# Editing a minibinder against a helix-turn-helix protein

The target is a helix-turn-helix domain-containing protein from Polyangiaceae.

Target sequence: MFGWDLGCGIVSNMPRRKTAAPFTSKIGARIRALRVERNLSLAQLADAGGLSKGHLSSVEHGLAAITVETLERIARALEALPMDLVTFPEEDDRGRIADLVRRLPKKELPKLRREMLARAPAEAQAPTRRRTSARA

Starting minibinder sequence: GMTFEELKEILSPYMTDEDRRLVARFYAESPEKGFMRLGYLASAGLEDPEDYTPEVEAAYQSVVDQGFIEAQ

Backbone model:
């Protein structure tokens, strides 16, 4: 069926092919991916996020946006950080690295941080004010 | 295919007050968004065995057949 929605007459030539997804759709797809990874039902995550199932379904499909407060509640229910809901590992290496870090056991993070510090520019390796007990 | 009001009547038992407000708001933005919202509401019902009925499935399929959402 090309370019027509014969049932309503209100929908015009919408493309059938995927184009670059709007940011809201990317967040929704990310939420769904993390939910499925955790084996949570739509109902379970909706309840934890303070949304109806229908509302969360619309969010996951990119129809509805969420507030930052709701984003935080959803992230908490997924045992993730809010930043994990707005990183997209399929898009670039920064996102892929962030997602790998999300999956690491917490005890592995100090070692990773030290390894990354060794690769950082010299100015990024300077001691922080907190570490030197500096009283500026 | 089913009208917006027919879909709404079928799905009404599965709608919270928030769902009703959001459906109305999306429809006011455009009829397309109203149909999409009802389609995604129906999709949520199909995922929940307690909410599944042939009527919910028919509502979902009508929205898909009319081209408002893609089948999952």
């Amino acid at each position: 069926m090309f370019g027509w929605d014969l049932g309503c007459g209100i929908v015009s030539n919408m493309p059938r092919r995927k184009t670059a997804a709007p940011f809201t759709s990317k967040i929704g797809a990310r939420i769904r991916a993390l939910r499925v990874e955790r084996n949570l039902s739509l109902a379970q995550l909706a309840d934890a996020g303070g949304l109806s199932k229908g509302h969360l379904s619309s969010v996951e499909h990119g129809l509805a946006a969420i507030t930052v407060e709701t984003l935080e509640r959803i992230a908490r229910a997924l045992e993730a950080l809010p930043m994990d809901l707005v990183t997209f590992p399929e898009e670039d290496d920064r996102g892929r690295i962030a997602d790998l870090v999300r999956r690491l056991p917490k005890k592995e993070l100090p070692k990773l941080r030290r390894e990354m510090l060794a690769r950082a520019p010299a100015e990024a390796q300077a001691p922080t004010r907190r570490r030197t007990s500096a009283r500026a | 295919g089913m009208t917006f009001e027919e879909l709404k009547e079928i799905l009404s038992p599965y709608m919270t007050d928030e769902d009703r407000r959001l459906v109305a708001r999306f429809y006011a933005e455009s009829p397309e968004k109203g149909f999409m919202r009802l389609g995604y509401l129906a999709s949520a019902g199909l995922e929940d065995p307690e909410d599944y009925t042939p009527e919910v499935e028919a509502a979902y399929q009508s929205v898909v057949d009319q081209g408002f959402i893609e089948a999952q």

Every structure and every effect described here is a computer prediction, not a measurement.

## 1. K33V

Which way does the predicted affinity for the target move with K33V?

Downward, so the starting sequence remains the parent, the best design so far and the one that receives each edit. Binder Lys33, in helix 3, only grazes target Leu63, and with valine there the binder cannot be placed reliably on the target. So light a contact hardly explains the loss, though valine's short, branched side chain may suit the helix less well.

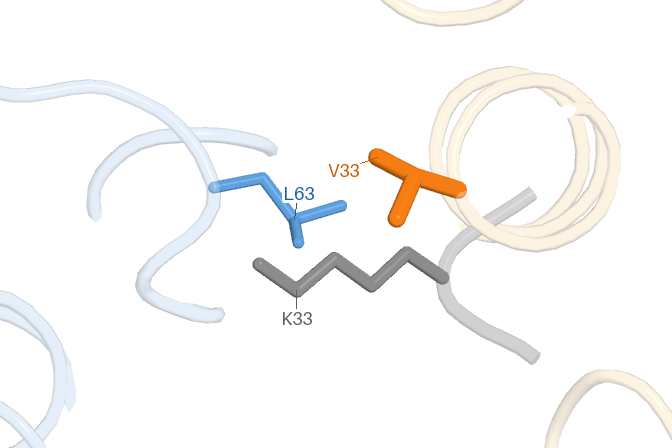
K33V beside target Leu63, with the old side chain in gray, the new one in orange and the target residue in blue. Dashes in these pictures mark polar contacts in a single prediction; the text goes by what most predictions agree on, which may be fewer bonds.

## 2. P31E

Judging by predicted affinity, should P31E be kept?

Yes, it seems to boost binding, and this design becomes the parent. Neither proline nor glutamate at this position in binder helix 3 keeps a contact with the target, but binder Glu18 now packs against target His55. The benefit is probably indirect: glutamate may let the helix settle differently, or its negative charge may complement a target rich in arginine and lysine.

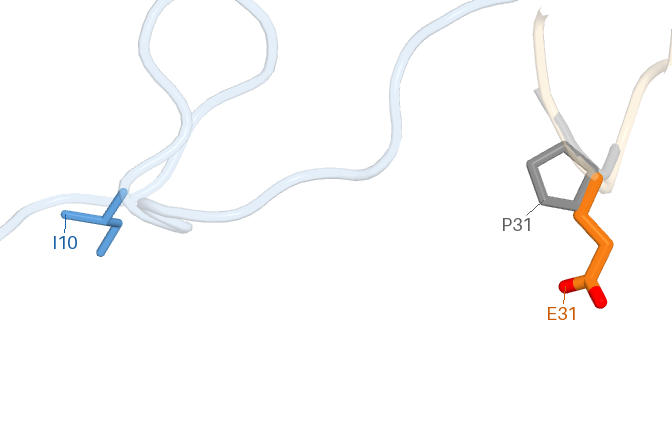
P31E, shown with target Ile10.

## 3. A44P

Is the A44P design expected to bind better or worse than the parent?

Far worse, and the edit is dropped. Binder Ala44, in helix 3, rests against target Lys53, whereas the proline design finds no dependable binding position. Proline lacks the backbone amide hydrogen that helical hydrogen bonds use, so it probably distorts the helix that supplies much of the interface.

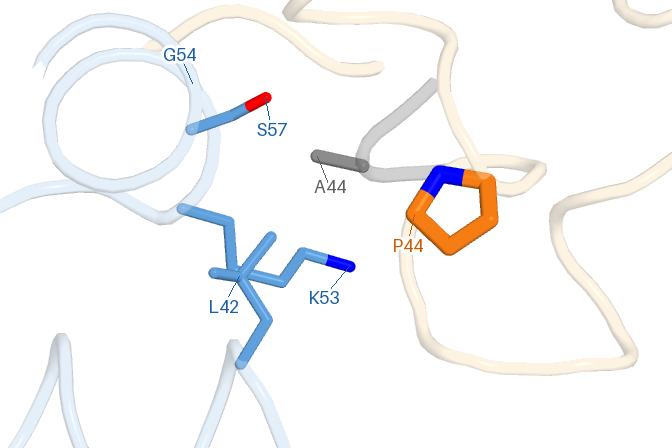
A44P laid onto the parent's pose, with target Leu42, Lys53, Gly54 and Ser57.

## 4. E47Q

Following E47Q, how does modelled binding compare with the parent's?

It is weaker, so the parent stays. Binder Glu47, in helix 3, forms salt bridges with target Arg32 and Arg35. Glutamine holds no lasting contact, and the binder shifts on the target. Because the two side chains are nearly the same size and shape, the missing negative charge is the likely cause.

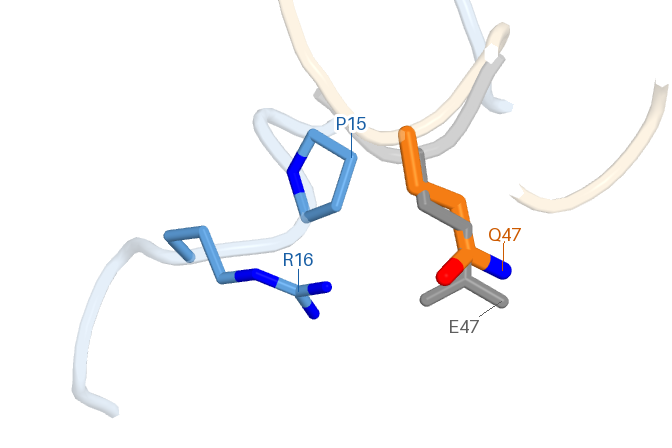
E47Q with the parent laid onto the new pose, showing target Pro15 and Arg16.

## 5. F26L

Does F26L sacrifice predicted binding strength?

Yes, a great deal, and the edit is left behind. From helix 2, binder Phe26 lies against target Leu63 and Ala64, a hydrophobic patch on a loop. With leucine, the arrangement of the complex becomes uncertain. Leucine is hydrophobic too, which suggests that the size and flat shape of the phenyl ring matter here.

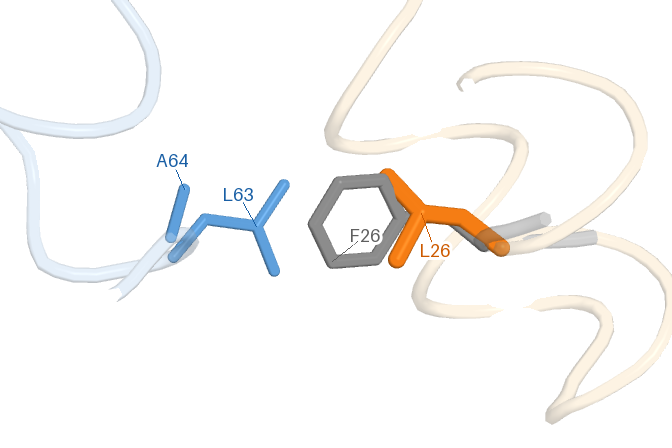
F26L overlaid on the parent's pose, next to target Leu63 and Ala64.

## 6. S43P

Can S43P be made without an expected loss of binding?

No, predicted binding drops sharply, and serine is retained. Binder Ser43 only brushes target Ser57 and His61, yet the proline design has no convincing fit to the target. As at neighbouring position 44, disruption of the helix 3 backbone is a likelier cause than the loss of such faint contacts.

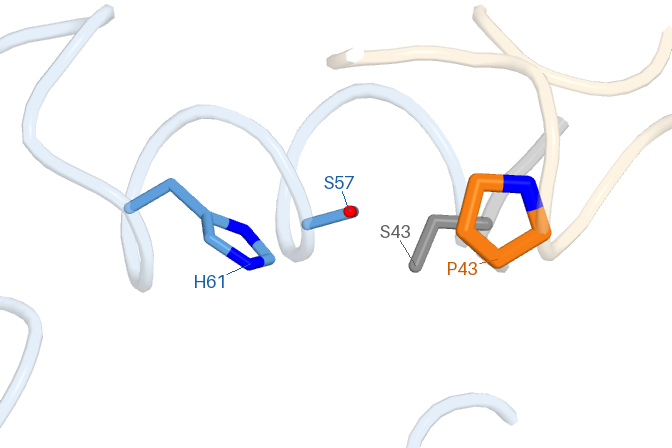
S43P placed on the parent's pose, near target Ser57 and His61.

## 7. E47V

In which direction does E47V move the computed affinity?

Steeply downward, leaving the parent unchanged. Valine cannot form the salt bridges that binder Glu47 makes with target Arg32 and Arg35, and no trustworthy pose emerges. Like glutamine, it removes the charge. It is also shorter, nonpolar and less suited to a helix, which may explain why it fares worse.

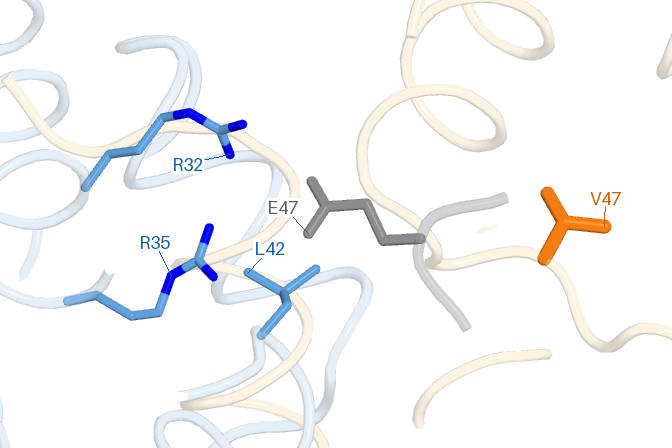
E47V laid onto the parent's pose, with target Arg32, Arg35 and Leu42.

## 8. L22V

Should L22V be carried forward for its effect on predicted affinity?

No, it seems to undermine binding. Binder Leu22, in helix 2, packs against target His55, while the shorter valine makes no consistent contact. Binder Glu18 also loses both its hydrogen bond and its packing with that histidine. Leucine's reach thus appears to support a neighbour's contacts as well as its own.

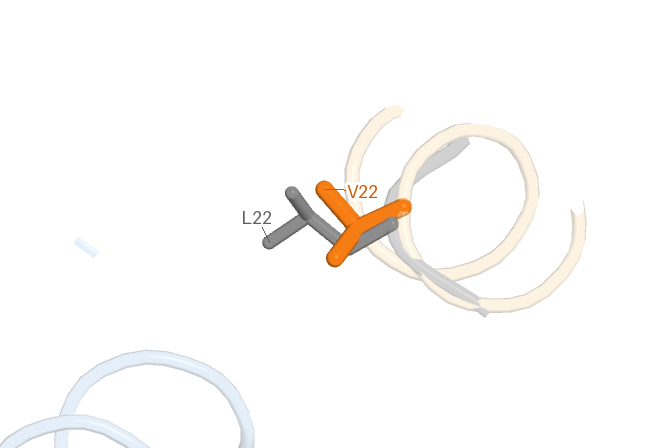
L22V with the parent laid onto the new pose and no target residue close enough to draw.

## 9. D19S

Set against the parent, is the D19S design predicted to bind better or worse?

Much worse, so aspartate stays. Binder Asp19, in helix 2, hydrogen-bonds to target Ser52, and with serine the binder's placement is in doubt. Serine can form hydrogen bonds too, but it is shorter and neutral. The site probably depends on the reach and charge of aspartate's carboxylate, a strong acceptor.

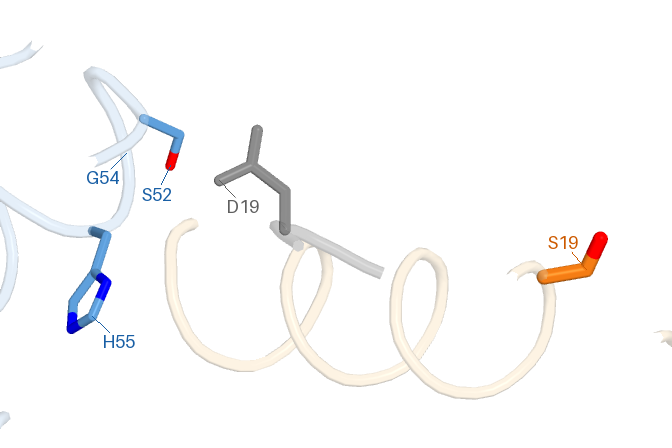
D19S overlaid on the parent's pose, with target Ser52, Gly54 and His55.

## 10. D51S

After D51S, how does the design compare with the parent in computed binding?

It binds far less well and is set aside. Binder Asp51 sits in a loop and forms a salt bridge with target Lys53. Serine offers that lysine no opposite charge, and the design has no well-defined position on the target. The ion pair appears to be an important anchor outside the binder's helices.

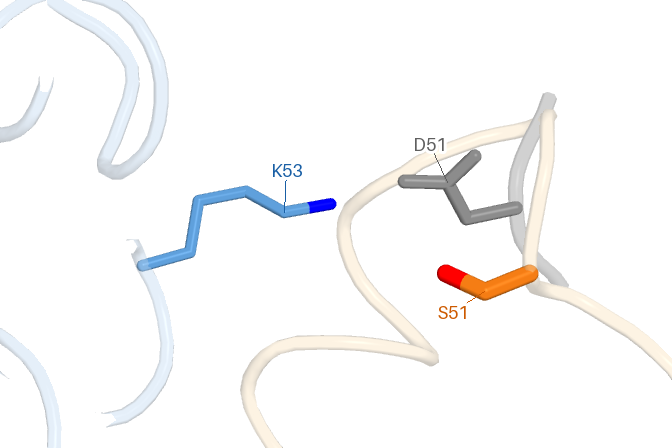
D51S beside target Lys53.

## 11. Y40L

Is any modelled binding strength given up with Y40L?

Yes, a large amount, and the parent stands. Binder Tyr40, in helix 3, packs against target Ser57, Ser58, His61 and Leu63, and shares a backbone hydrogen bond with Ser57. The leucine design yields no reliable complex. Leucine has the same backbone groups, so the likelier loss is the broad aromatic side chain that spans these residues.

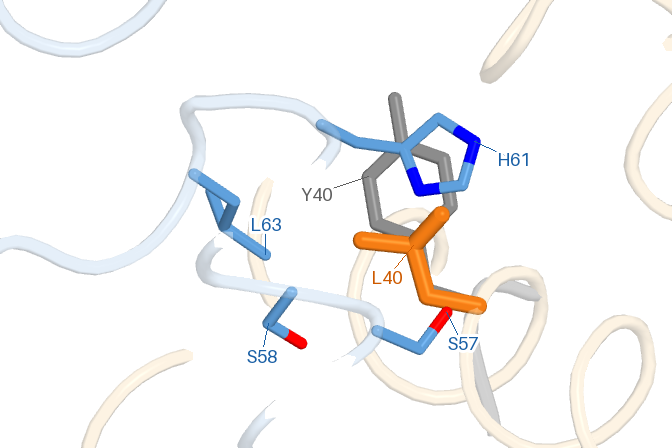
Y40L placed on the parent's pose, among target Ser57, Ser58, His61 and Leu63.

## 12. G45L

Can G45L be introduced without losing predicted binding?

Yes, binding is expected to improve, and P31E+G45L becomes the parent. Binder Gly45, in helix 3, has no regular target contact, and leucine only skims target Lys53. Elsewhere, binder Lys33 now packs against target Leu63, and binder Leu41 against target Gly54. Leucine favors a helix much more than glycine does, so it may help by steadying helix 3.

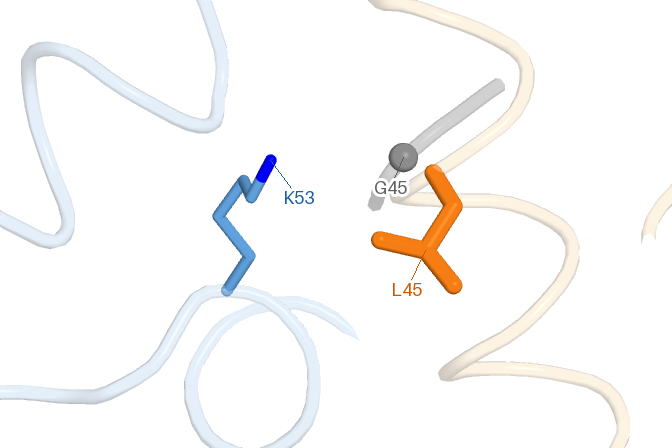
G45L, shown with target Lys53.

## 13. L41V

Where does the predicted affinity go with L41V?

Far downward, so leucine is kept. Binder Leu41, in helix 3, sits against target Gly54, which valine scarcely reaches. Glycine has no side chain, so a partner must extend all the way to the target's backbone. Valine, one carbon smaller and branched closer to its own backbone, probably leaves a gap.

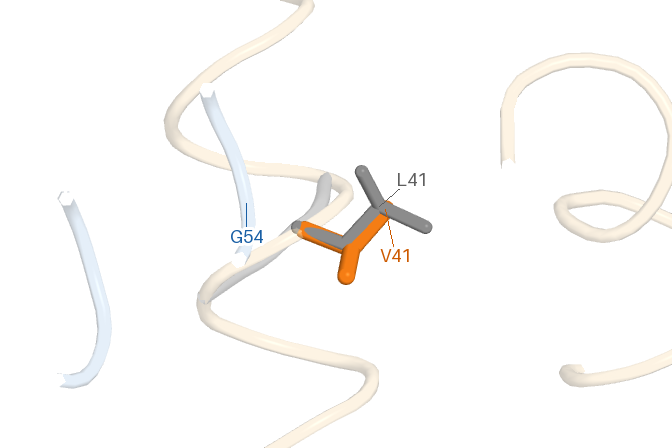
L41V near target Gly54, with the parent laid onto the new pose.

## 14. E47Y

On computed affinity, does E47Y deserve a place in the binder?

No, it seems to weaken binding severely. In this parent, binder Glu47 only lightly touches target Arg35 and Leu42, yet tyrosine leaves the binding position unresolved. Lost salt bridges therefore cannot be the whole explanation. Glutamine, valine and tyrosine all remove a negative charge, so longer-range attraction to the target's arginines may matter, and tyrosine's bulk may add to the cost.

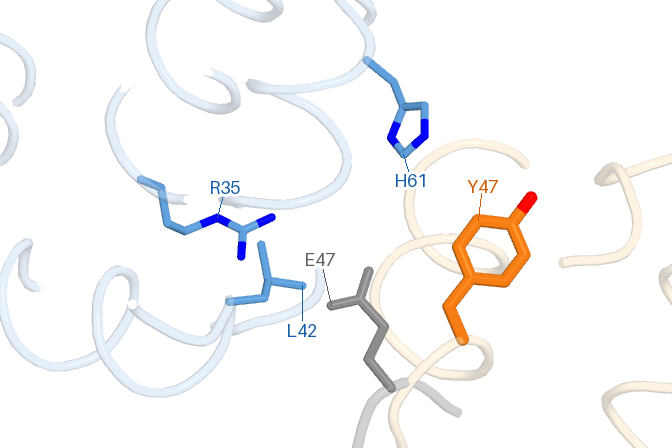
E47Y overlaid on the parent's pose, with target Arg35, Leu42 and His61.

## 15. F26W

Would the F26W design be expected to bind better or worse than the parent?

Far worse, and phenylalanine stays. Tryptophan keeps binder Phe26's contacts with target Leu63 and Ala64 and adds target Ser58. However, binder Glu18 loses its hydrogen bond to target His55, and binder Lys33 and Arg37 stop packing against target Leu63. The larger ring seems to unsettle its neighbours. Since the smaller leucine also does badly, the site appears closely matched to phenylalanine.

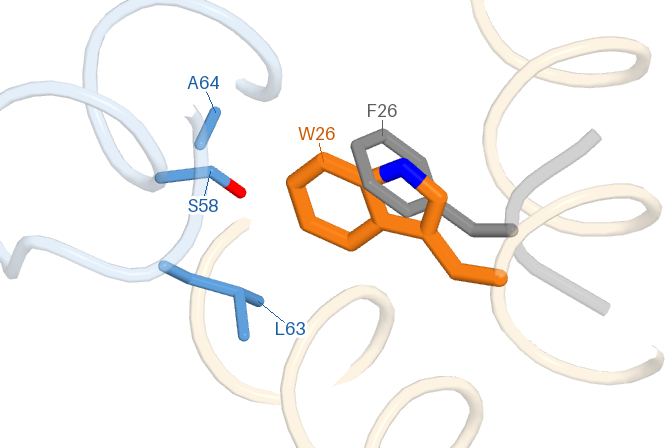
F26W beside target Ser58, Leu63 and Ala64.

## 16. R37Y

With R37Y in place, how does predicted binding compare with the parent's?

It is far stronger, and P31E+R37Y+G45L becomes the parent. Binder Arg37, in helix 3, packs against target Gly54 and Leu63 and hydrogen-bonds to target Ser58. Tyrosine lies across target Gly54, His55, Ser58 and Leu63, and hydrogen-bonds to the His55 backbone instead.

Other parts of the binder gain packing too: Thr16 and Glu18 against target Ser52, and Ala44 against target Leu42. A rigid ring with a polar tip plausibly suits the surface left open by the target's small glycine and serine. Removing a positive charge near a basic target may also help.

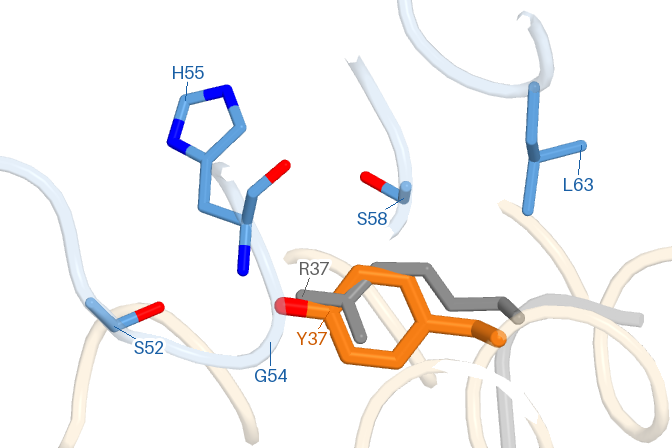
R37Y among target Ser52, Gly54, His55, Ser58 and Leu63.

## 17. D19H

Does D19H cost any computed binding strength?

Yes, the loss is large, and the parent is unchanged. Binder Asp19 still hydrogen-bonds to target Ser52 in this parent, while the histidine design cannot be positioned with confidence. Histidine is bulkier and mostly neutral. Together with the serine result, this suggests that the site needs a compact carboxylate and that polarity alone is not enough.

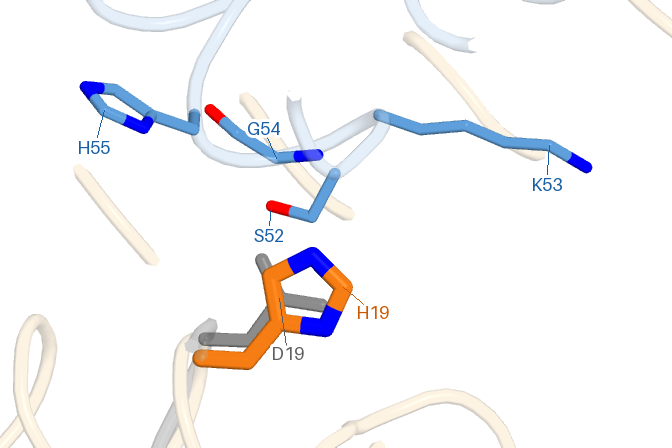
D19H laid onto the parent's pose, with target Ser52, Lys53, Gly54 and His55.

## What this target wants from a binder

The best design overall is P31E+R37Y+G45L. It is predicted to bind far better than the starting design, and its interface is modelled with confidence.

Final sequence: GMTFEELKEILSPYMTDEDRRLVARFYAESEEKGFMYLGYLASALLEDPEDYTPEVEAAYQSVVDQGFIEAQ

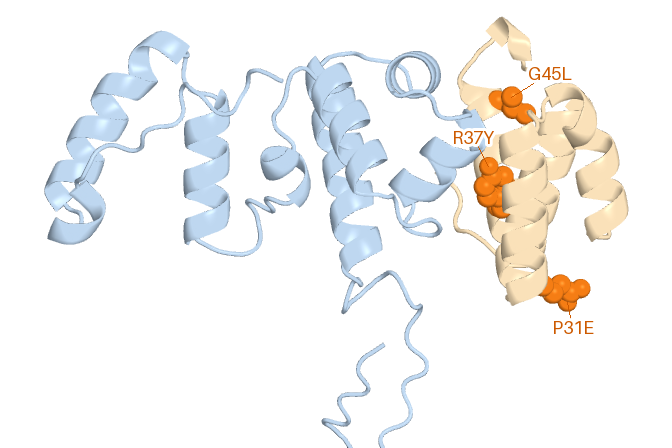
The whole final complex, with the target in pale blue, the binder in pale orange and the side chains of P31E+R37Y+G45L as orange spheres.

The predictions favor a binder whose helices 2 and 3 cover the target from Leu51 to Ala64, with aromatic side chains at the centre. On the binder, that means tyrosine at 37 to combine packing with a hydrogen bond to the target's backbone, tyrosine at 40 to span a broad surface, and phenylalanine at 26 to fit target Leu63 and Ala64. Binder Leu22 and Leu41 supply the reach to meet target His55 and Gly54, respectively, while binder Lys33 and Met36 add packing around target Leu63.

Around this centre, the predictions favor acidic side chains: binder Glu18 for target His55, binder Asp19 for target Ser52, and binder Asp51 for target Lys53. Binder Glu47 outperforms every replacement tried, although it is not among the final design's firm contacts. Glutamate at binder position 31 and leucine at 45 also help, apparently indirectly.

The binder edits that the predictions disfavor are proline at 43 or 44, valine in place of the longer side chains at 22, 33 or 41, loss of the negative charge at 19, 47 or 51, leucine in place of the rings at 26 or 40, and the larger tryptophan at 26.